# Nanobody variants against a Burkholderiales acyl carrier protein

Target, acyl carrier protein from Burkholderiales: MNASPSQTASLQADTVSDWLVDYLARKLSIDPKKIDTEATFAEYGVDSMIAIVMSGDLSSWAACDLNPTALYEYPSISALSQHICELKGQGALAAGSMA

Starting nanobody (each chain is numbered sequentially): EVQLVESGGRLVRTGGSLRLSCAASGFTDSILAEGWFRQAPGKEREVVAAIRVSDGITWHADFVKGRFTISRDNAKNTVYLQMNSLKPEDTAVYYCAAAVSDDEGPESDYWGQGTQVTVSS

All structures and binding effects here are computed rather than measured.

## 1. L32F/R52T

Binder Leu32 in CDR1 rests on target Val53, and binder Arg52 in CDR2 on target Gly56. Per the model, L32F/R52T probably lowers affinity, so the starting nanobody remains the working design. No reliable pose emerges, and the two substitutions' effects cannot be separated.

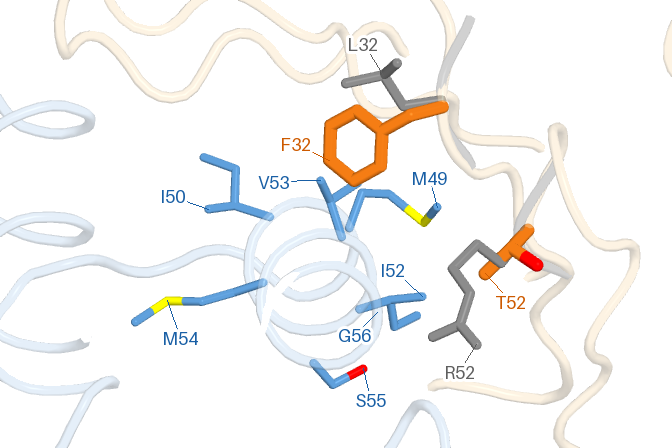
L32F/R52T overlaid on the earlier pose near target Val53 and Gly56, with old side chains gray, new ones orange and target residues blue. These views use one predicted model apiece and draw its polar contacts as dashes; the text goes by what most predictions agree on, which may be fewer bonds.

## 2. G35L

Binder Gly35 in CDR1 only grazes target Met49. The predicted binding outlook for G35L is negative. The variant cannot be placed with confidence; there may be too little room for a leucine.

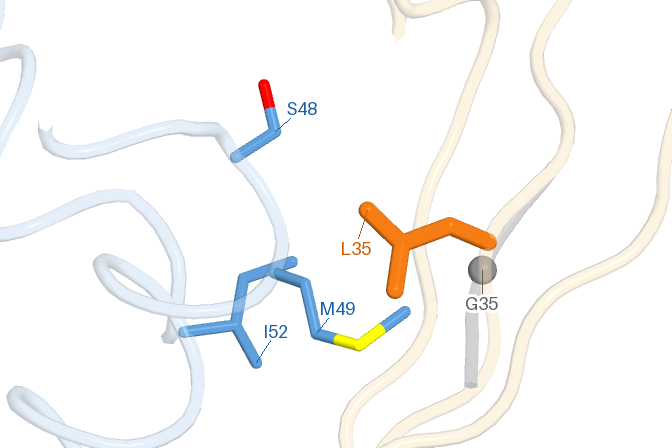
G35L beside target Ser48, Met49 and Ile52.

## 3. E34N

Binder Glu34 in CDR1 also brushes target Met49. With E34N, the binder's modelled hold is essentially unchanged, and Glu34 stays. Asn34 remains marginal while the pose shifts. Gains elsewhere, including a salt bridge from binder Arg52 to target Asp57, may offset lost packing on target Val53 and Thr69.

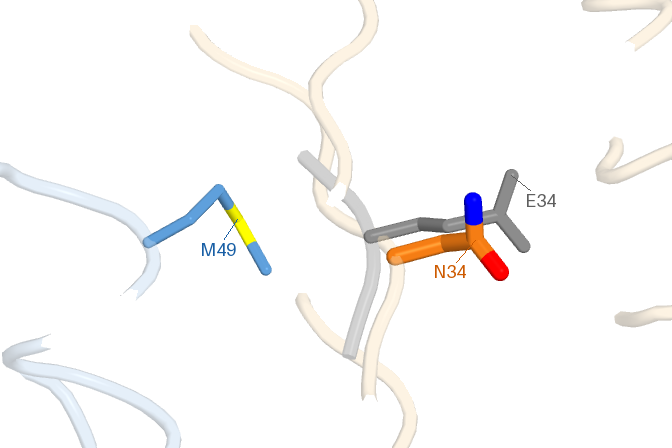
E34N beside target Met49.

## 4. D109Y

Binder Asp109 in CDR3 lies against target Met49 and Ile50, near the like-charged Asp47. Calculations indicate that D109Y is roughly neutral toward complex formation, and it is not kept. Tyr109 hydrogen-bonds to target Asp47 and the Ile50 backbone, but the pose shifts and trades other contacts, perhaps cancelling the relief from repulsion.

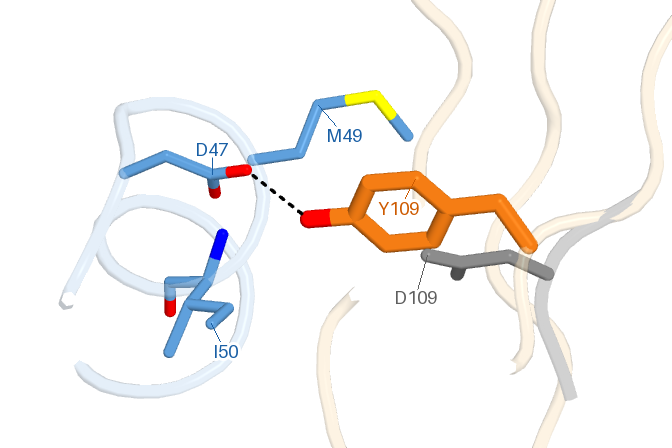
D109Y near target Asp47, Met49 and Ile50, with the old binder overlaid on the new pose.

## 5. R52K/A97F

Binder Arg52 meets target Gly56, while Ala97 in CDR3 sits against target Met49. As I read the prediction, R52K/A97F is a loss for binding. There is no trustworthy pose. Phenylalanine may crowd the methionine, though lysine could also be responsible.

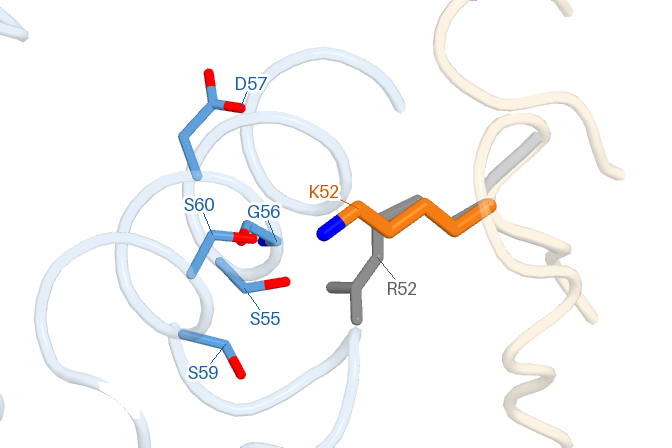
R52K overlaid on the earlier pose near target Ser55, Gly56 and Asp57.

## 6. R52Q

Here binder Arg52, next to target Gly56, changes alone. The R52Q interaction loses predicted strength against the working design. Glutamine is shorter and uncharged, but without a dependable pose the cause stays open.

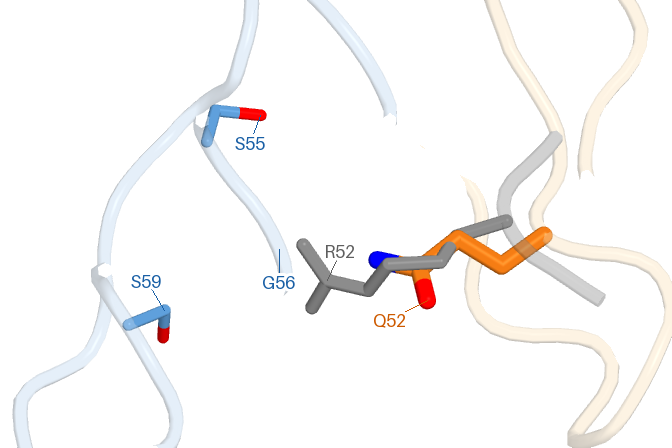
R52Q near target Ser55, Gly56 and Ser59.

## 7. R52Y/E107L

Binder Arg52 contacts target Gly56, and Glu107 in CDR3 forms a salt bridge with target Lys27. Per the model, R52Y/E107L probably boosts affinity greatly, and it becomes the working design.

Tyr52 lies against target Ile52 and hydrogen-bonds to its backbone. Leu107 nestles among target Tyr23, Lys27, Ile50 and Val53, with a backbone-to-backbone hydrogen bond to Lys27. Binder Asp109 and Trp111 also gain packing on target Ser48. Covering nonpolar surface plausibly outweighs the lost salt bridge, though neither substitution can be credited alone.

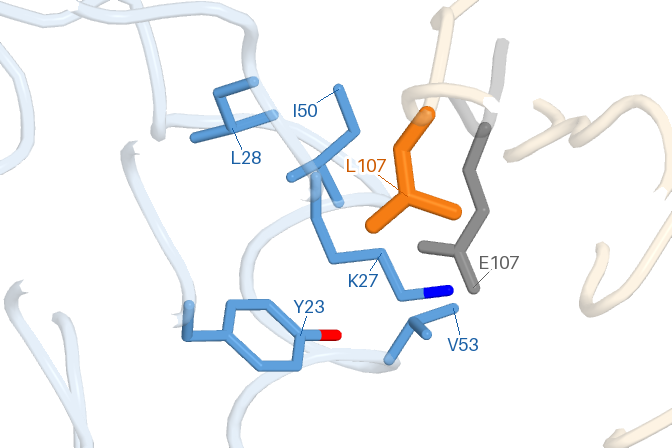
E107L among target Tyr23, Lys27, Ile50 and Val53.

## 8. D109S

Binder Asp109 now touches target Ser48 and Ile50, hydrogen-bonding to the former. The computed binding outlook for D109S is positive, and it is carried forward.

Ser109 hydrogen-bonds to target Asp47 and contacts Met49 and Ile50. Binder Phe37 and Ala50 reach target Ile52, and binder Trp59 bonds to target Asn67, while some other packing lapses. A small neutral donor seems to suit this acidic neighbour. Tyrosine's similar bond brings no net gain, possibly because of its bulk or the different background.

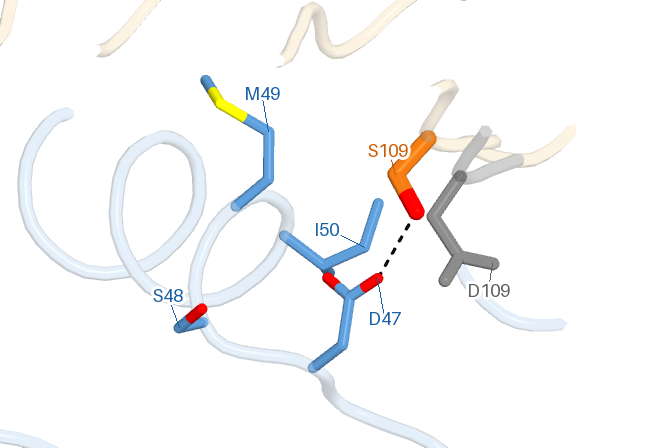
D109S beside target Asp47, Ser48, Met49 and Ile50.

## 9. A99K

Binder Ala99 in CDR3 rests on target Met49 and Val53. With A99K, the predicted hold loosens sharply. Lys99 contacts target Met49 and Ile50, and binder Tyr52 and Trp59 lose their hydrogen bonds to the target. A long, charged side chain probably fits this nonpolar patch poorly.

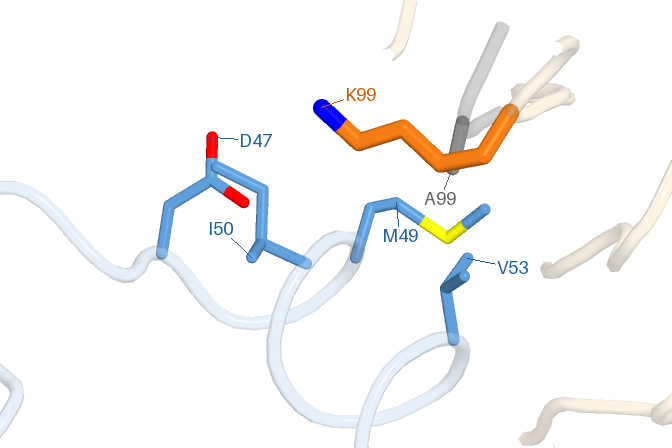
A99K near target Met49, Ile50 and Val53.

## 10. A97L

Binder Ala97 abuts target Met49. Calculations indicate that A97L strongly disfavors complex formation. No credible pose results; alanine may already fill the available space.

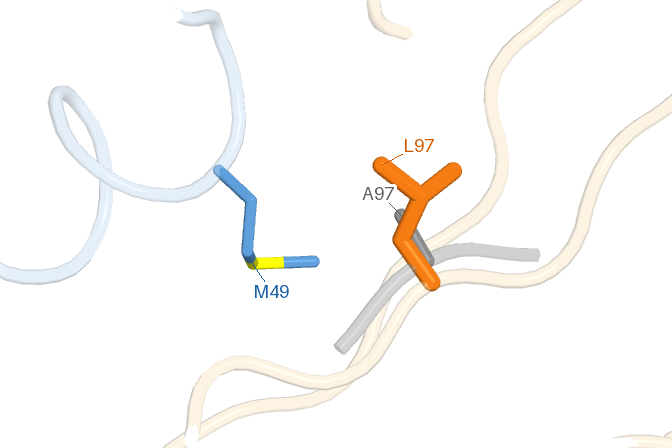
A97L beside target Met49.

## 11. E34M

Binder Glu34 makes only glancing contact with target Met49. I read E34M as a non-event for predicted binding, and the working design stands. Met34 is just as peripheral, which likely explains the indifference.

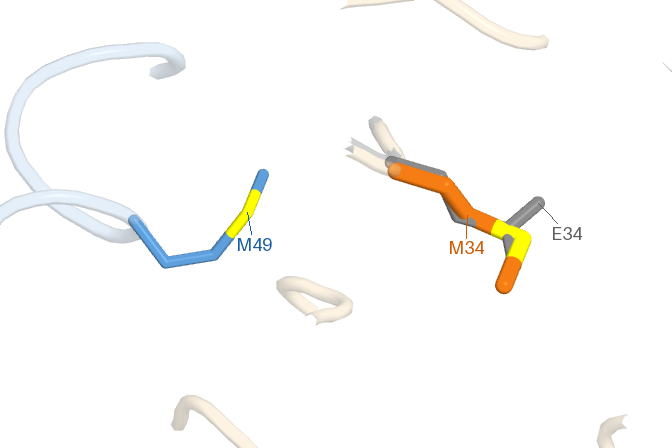
E34M beside target Met49.

## 12. A50W/P106D

Binder Ala50 in CDR2 touches target Ile52, while Pro106 in CDR3 skims target Lys27 and Ser29. The modelled A50W/P106D interaction loses strength against the working design. Trp50 meets target Ile52 and Pro68, and Asp106 hydrogen-bonds to target Ser29, but binder Tyr52 loses its contacts. Tryptophan may displace the tyrosine, although its effect is not isolated.

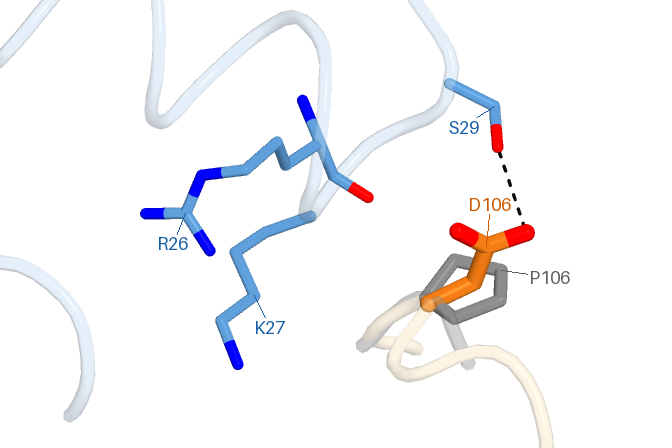
P106D near target Arg26, Lys27 and Ser29.

## 13. G35W/A97W

Binder Gly35 grazes target Met49, and binder Ala97 presses against it. Per the model, G35W/A97W probably lowers affinity severely. The pose is uncertain, but crowding would agree with the results for leucine at each position.

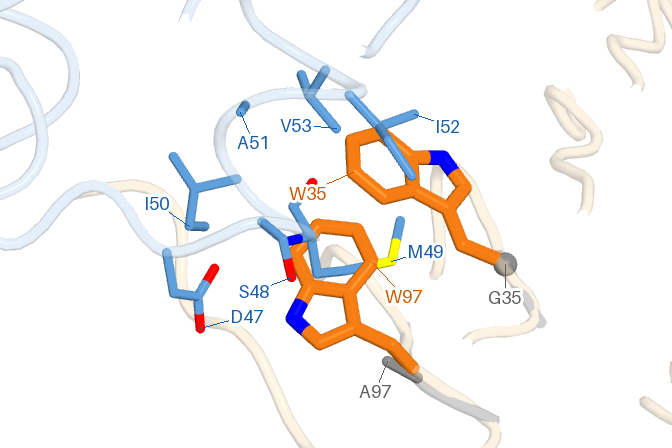
G35W/A97W overlaid on the earlier pose around target Ser48, Met49 and Ile52.

## 14. P106I

Binder Pro106 scarcely reaches target Lys27 and Ser29. The predicted binding outlook for P106I is positive, and it joins the working design. Ile106 packs against target Lys27 with no other contacts changing. Its branched hydrocarbon likely covers the lysine's aliphatic stem better than proline does.

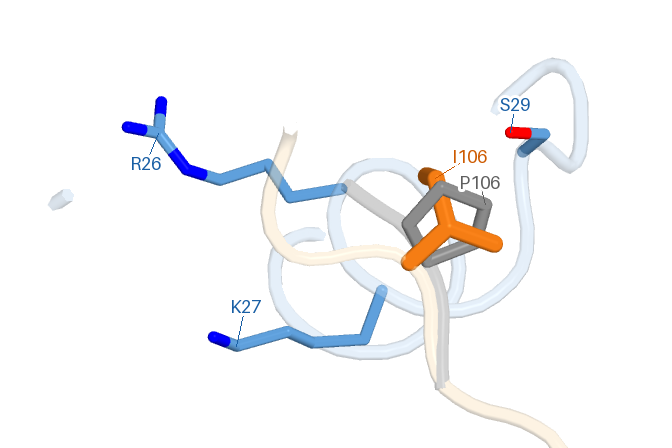
P106I near target Arg26, Lys27 and Ser29.

## 15. A99W

Binder Ala99 lies against target Met49. With A99W, the computed hold loosens greatly. The model finds no convincing pose. Since neutral tryptophan and charged lysine both fare badly, size is the likely shared problem.

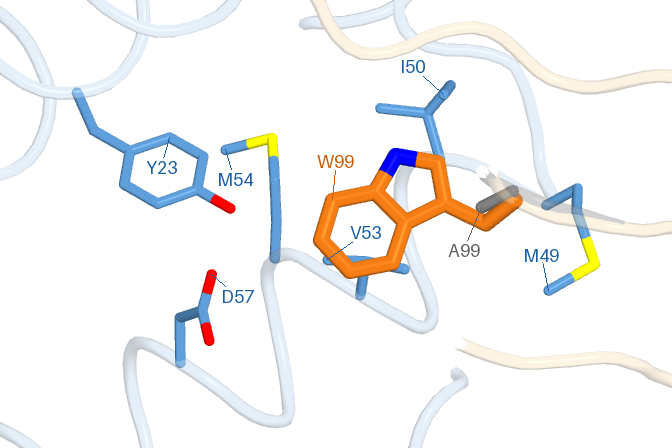
A99W overlaid on the earlier pose near target Met49, Ile50 and Val53.

## 16. A33Y

Binder Ala33 in CDR1 lightly touches target Met49, Ile52 and Val53. Calculations indicate that A33Y disfavors complex formation. Tyr33 settles on target Met49 and Val53, but binder Leu32 and Ala50 lose their packing and Tyr52 its hydrogen bond. The ring seems to gain contact at its neighbours' expense.

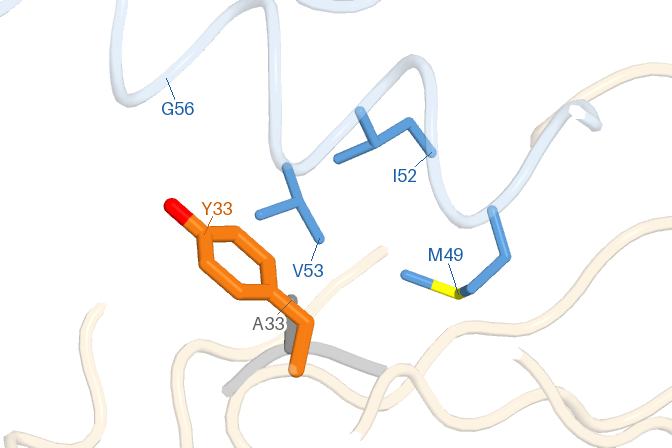
A33Y near target Met49, Ile52 and Val53.

## 17. E34L

Binder Glu34 still sits at the fringe of target Met49. To my eye, the prediction makes E34L a non-event for binding, and it is not adopted. Leu34 adds no real packing, and binder Trp59 loses its bond to target Asn67 at little apparent cost.

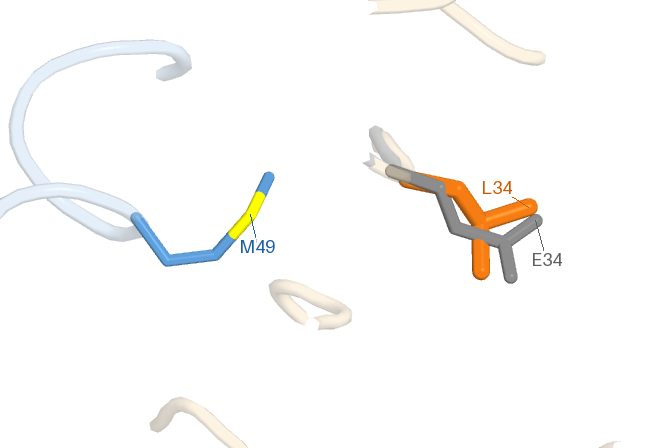
E34L beside target Met49.

## 18. Y52T/I106F

Binder Tyr52 covers target Ile52 and Gly56 and bonds to the Ile52 backbone; binder Ile106 leans on target Lys27. The Y52T/I106F interaction loses predicted strength against the working design. Phe106 spreads over target Arg26, Lys27 and Ser29, but Thr52 makes no lasting contact, and binder Leu32, Trp59 and Leu107 give up contacts. Losing the tyrosine may outweigh anything phenylalanine adds.

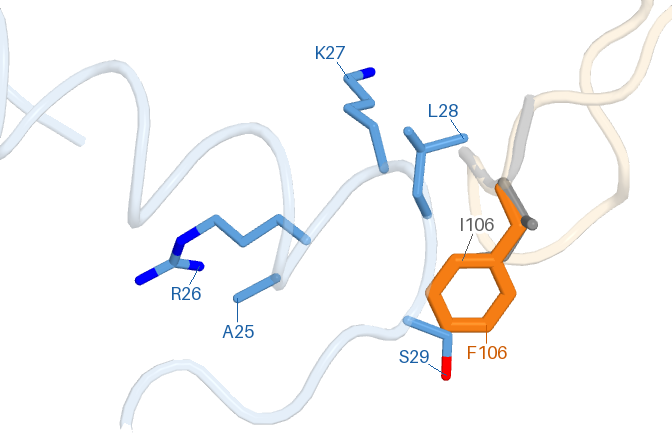
I106F near target Arg26, Lys27 and Ser29.

## 19. Y52E/I106E

The same binder residues change: Tyr52, on target Ile52 and Gly56, and Ile106, on target Lys27. Per the model, Y52E/I106E probably lowers affinity steeply. Glu52 finds no stable partner, Glu106 hydrogen-bonds to target Ser29 instead of packing on Lys27, and binder Leu32 leaves target Val53. Exchanging packed side chains for charges is the likely cost, with each share unresolved.

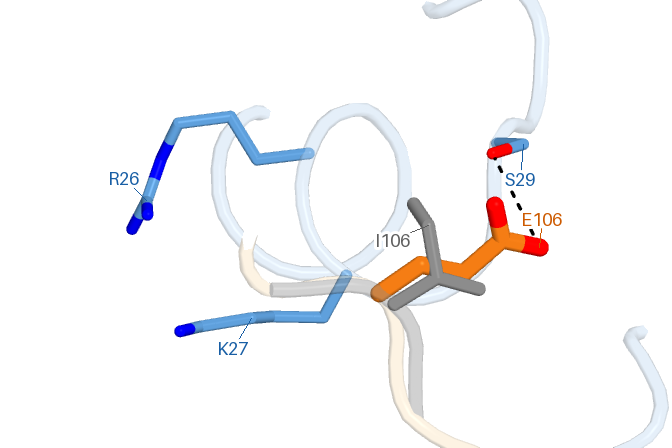
I106E near target Arg26, Lys27 and Ser29.

## Final design and target preferences

The best design carries R52Y/P106I/E107L/D109S. It has a confidently modelled interface and is predicted to bind far better than the start.

Final sequence: EVQLVESGGRLVRTGGSLRLSCAASGFTDSILAEGWFRQAPGKEREVVAAIYVSDGITWHADFVKGRFTISRDNAKNTVYLQMNSLKPEDTAVYYCAAAVSDDEGILSSYWGQGTQVTVSS

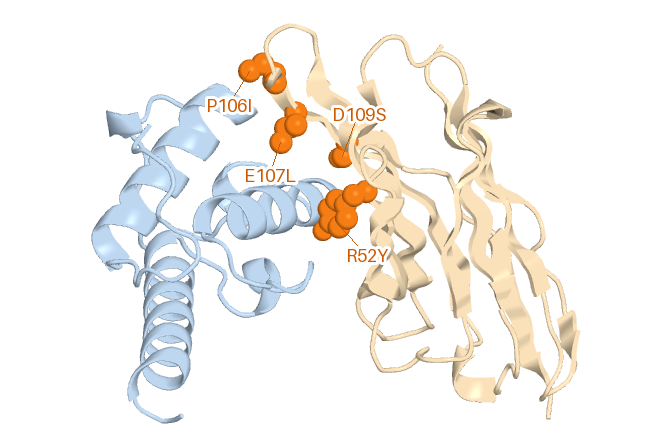
The final complex, with the target pale blue, the binder pale orange and side chains that differ from the start as orange spheres.

The predictions favor nonpolar coverage of the target's helical Met49, Ile50, Ile52 and Val53, extending to Tyr23 and Lys27. Binder Leu107 and Ile106 supply aliphatic packing at the Lys27 end, while Tyr52 combines an aromatic ring with a hydrogen bond to the target's Ile52 backbone. The gain from Tyr52 and Leu107 is established only as a pair. Beside target Asp47, a small neutral donor such as binder Ser109 is preferred. Binder Leu32, Phe37, Ala50, Trp59 and Trp111 complete the interface.

Around target Met49, the predictions favor keeping binder Ala33, Gly35, Ala97 and Ala99 small, whereas position 34 tolerates each replacement tried. They argue against bulk at those small positions and, less directly, against acidic residues at binder positions 52 and 106 or new contacts that dislodge Tyr52.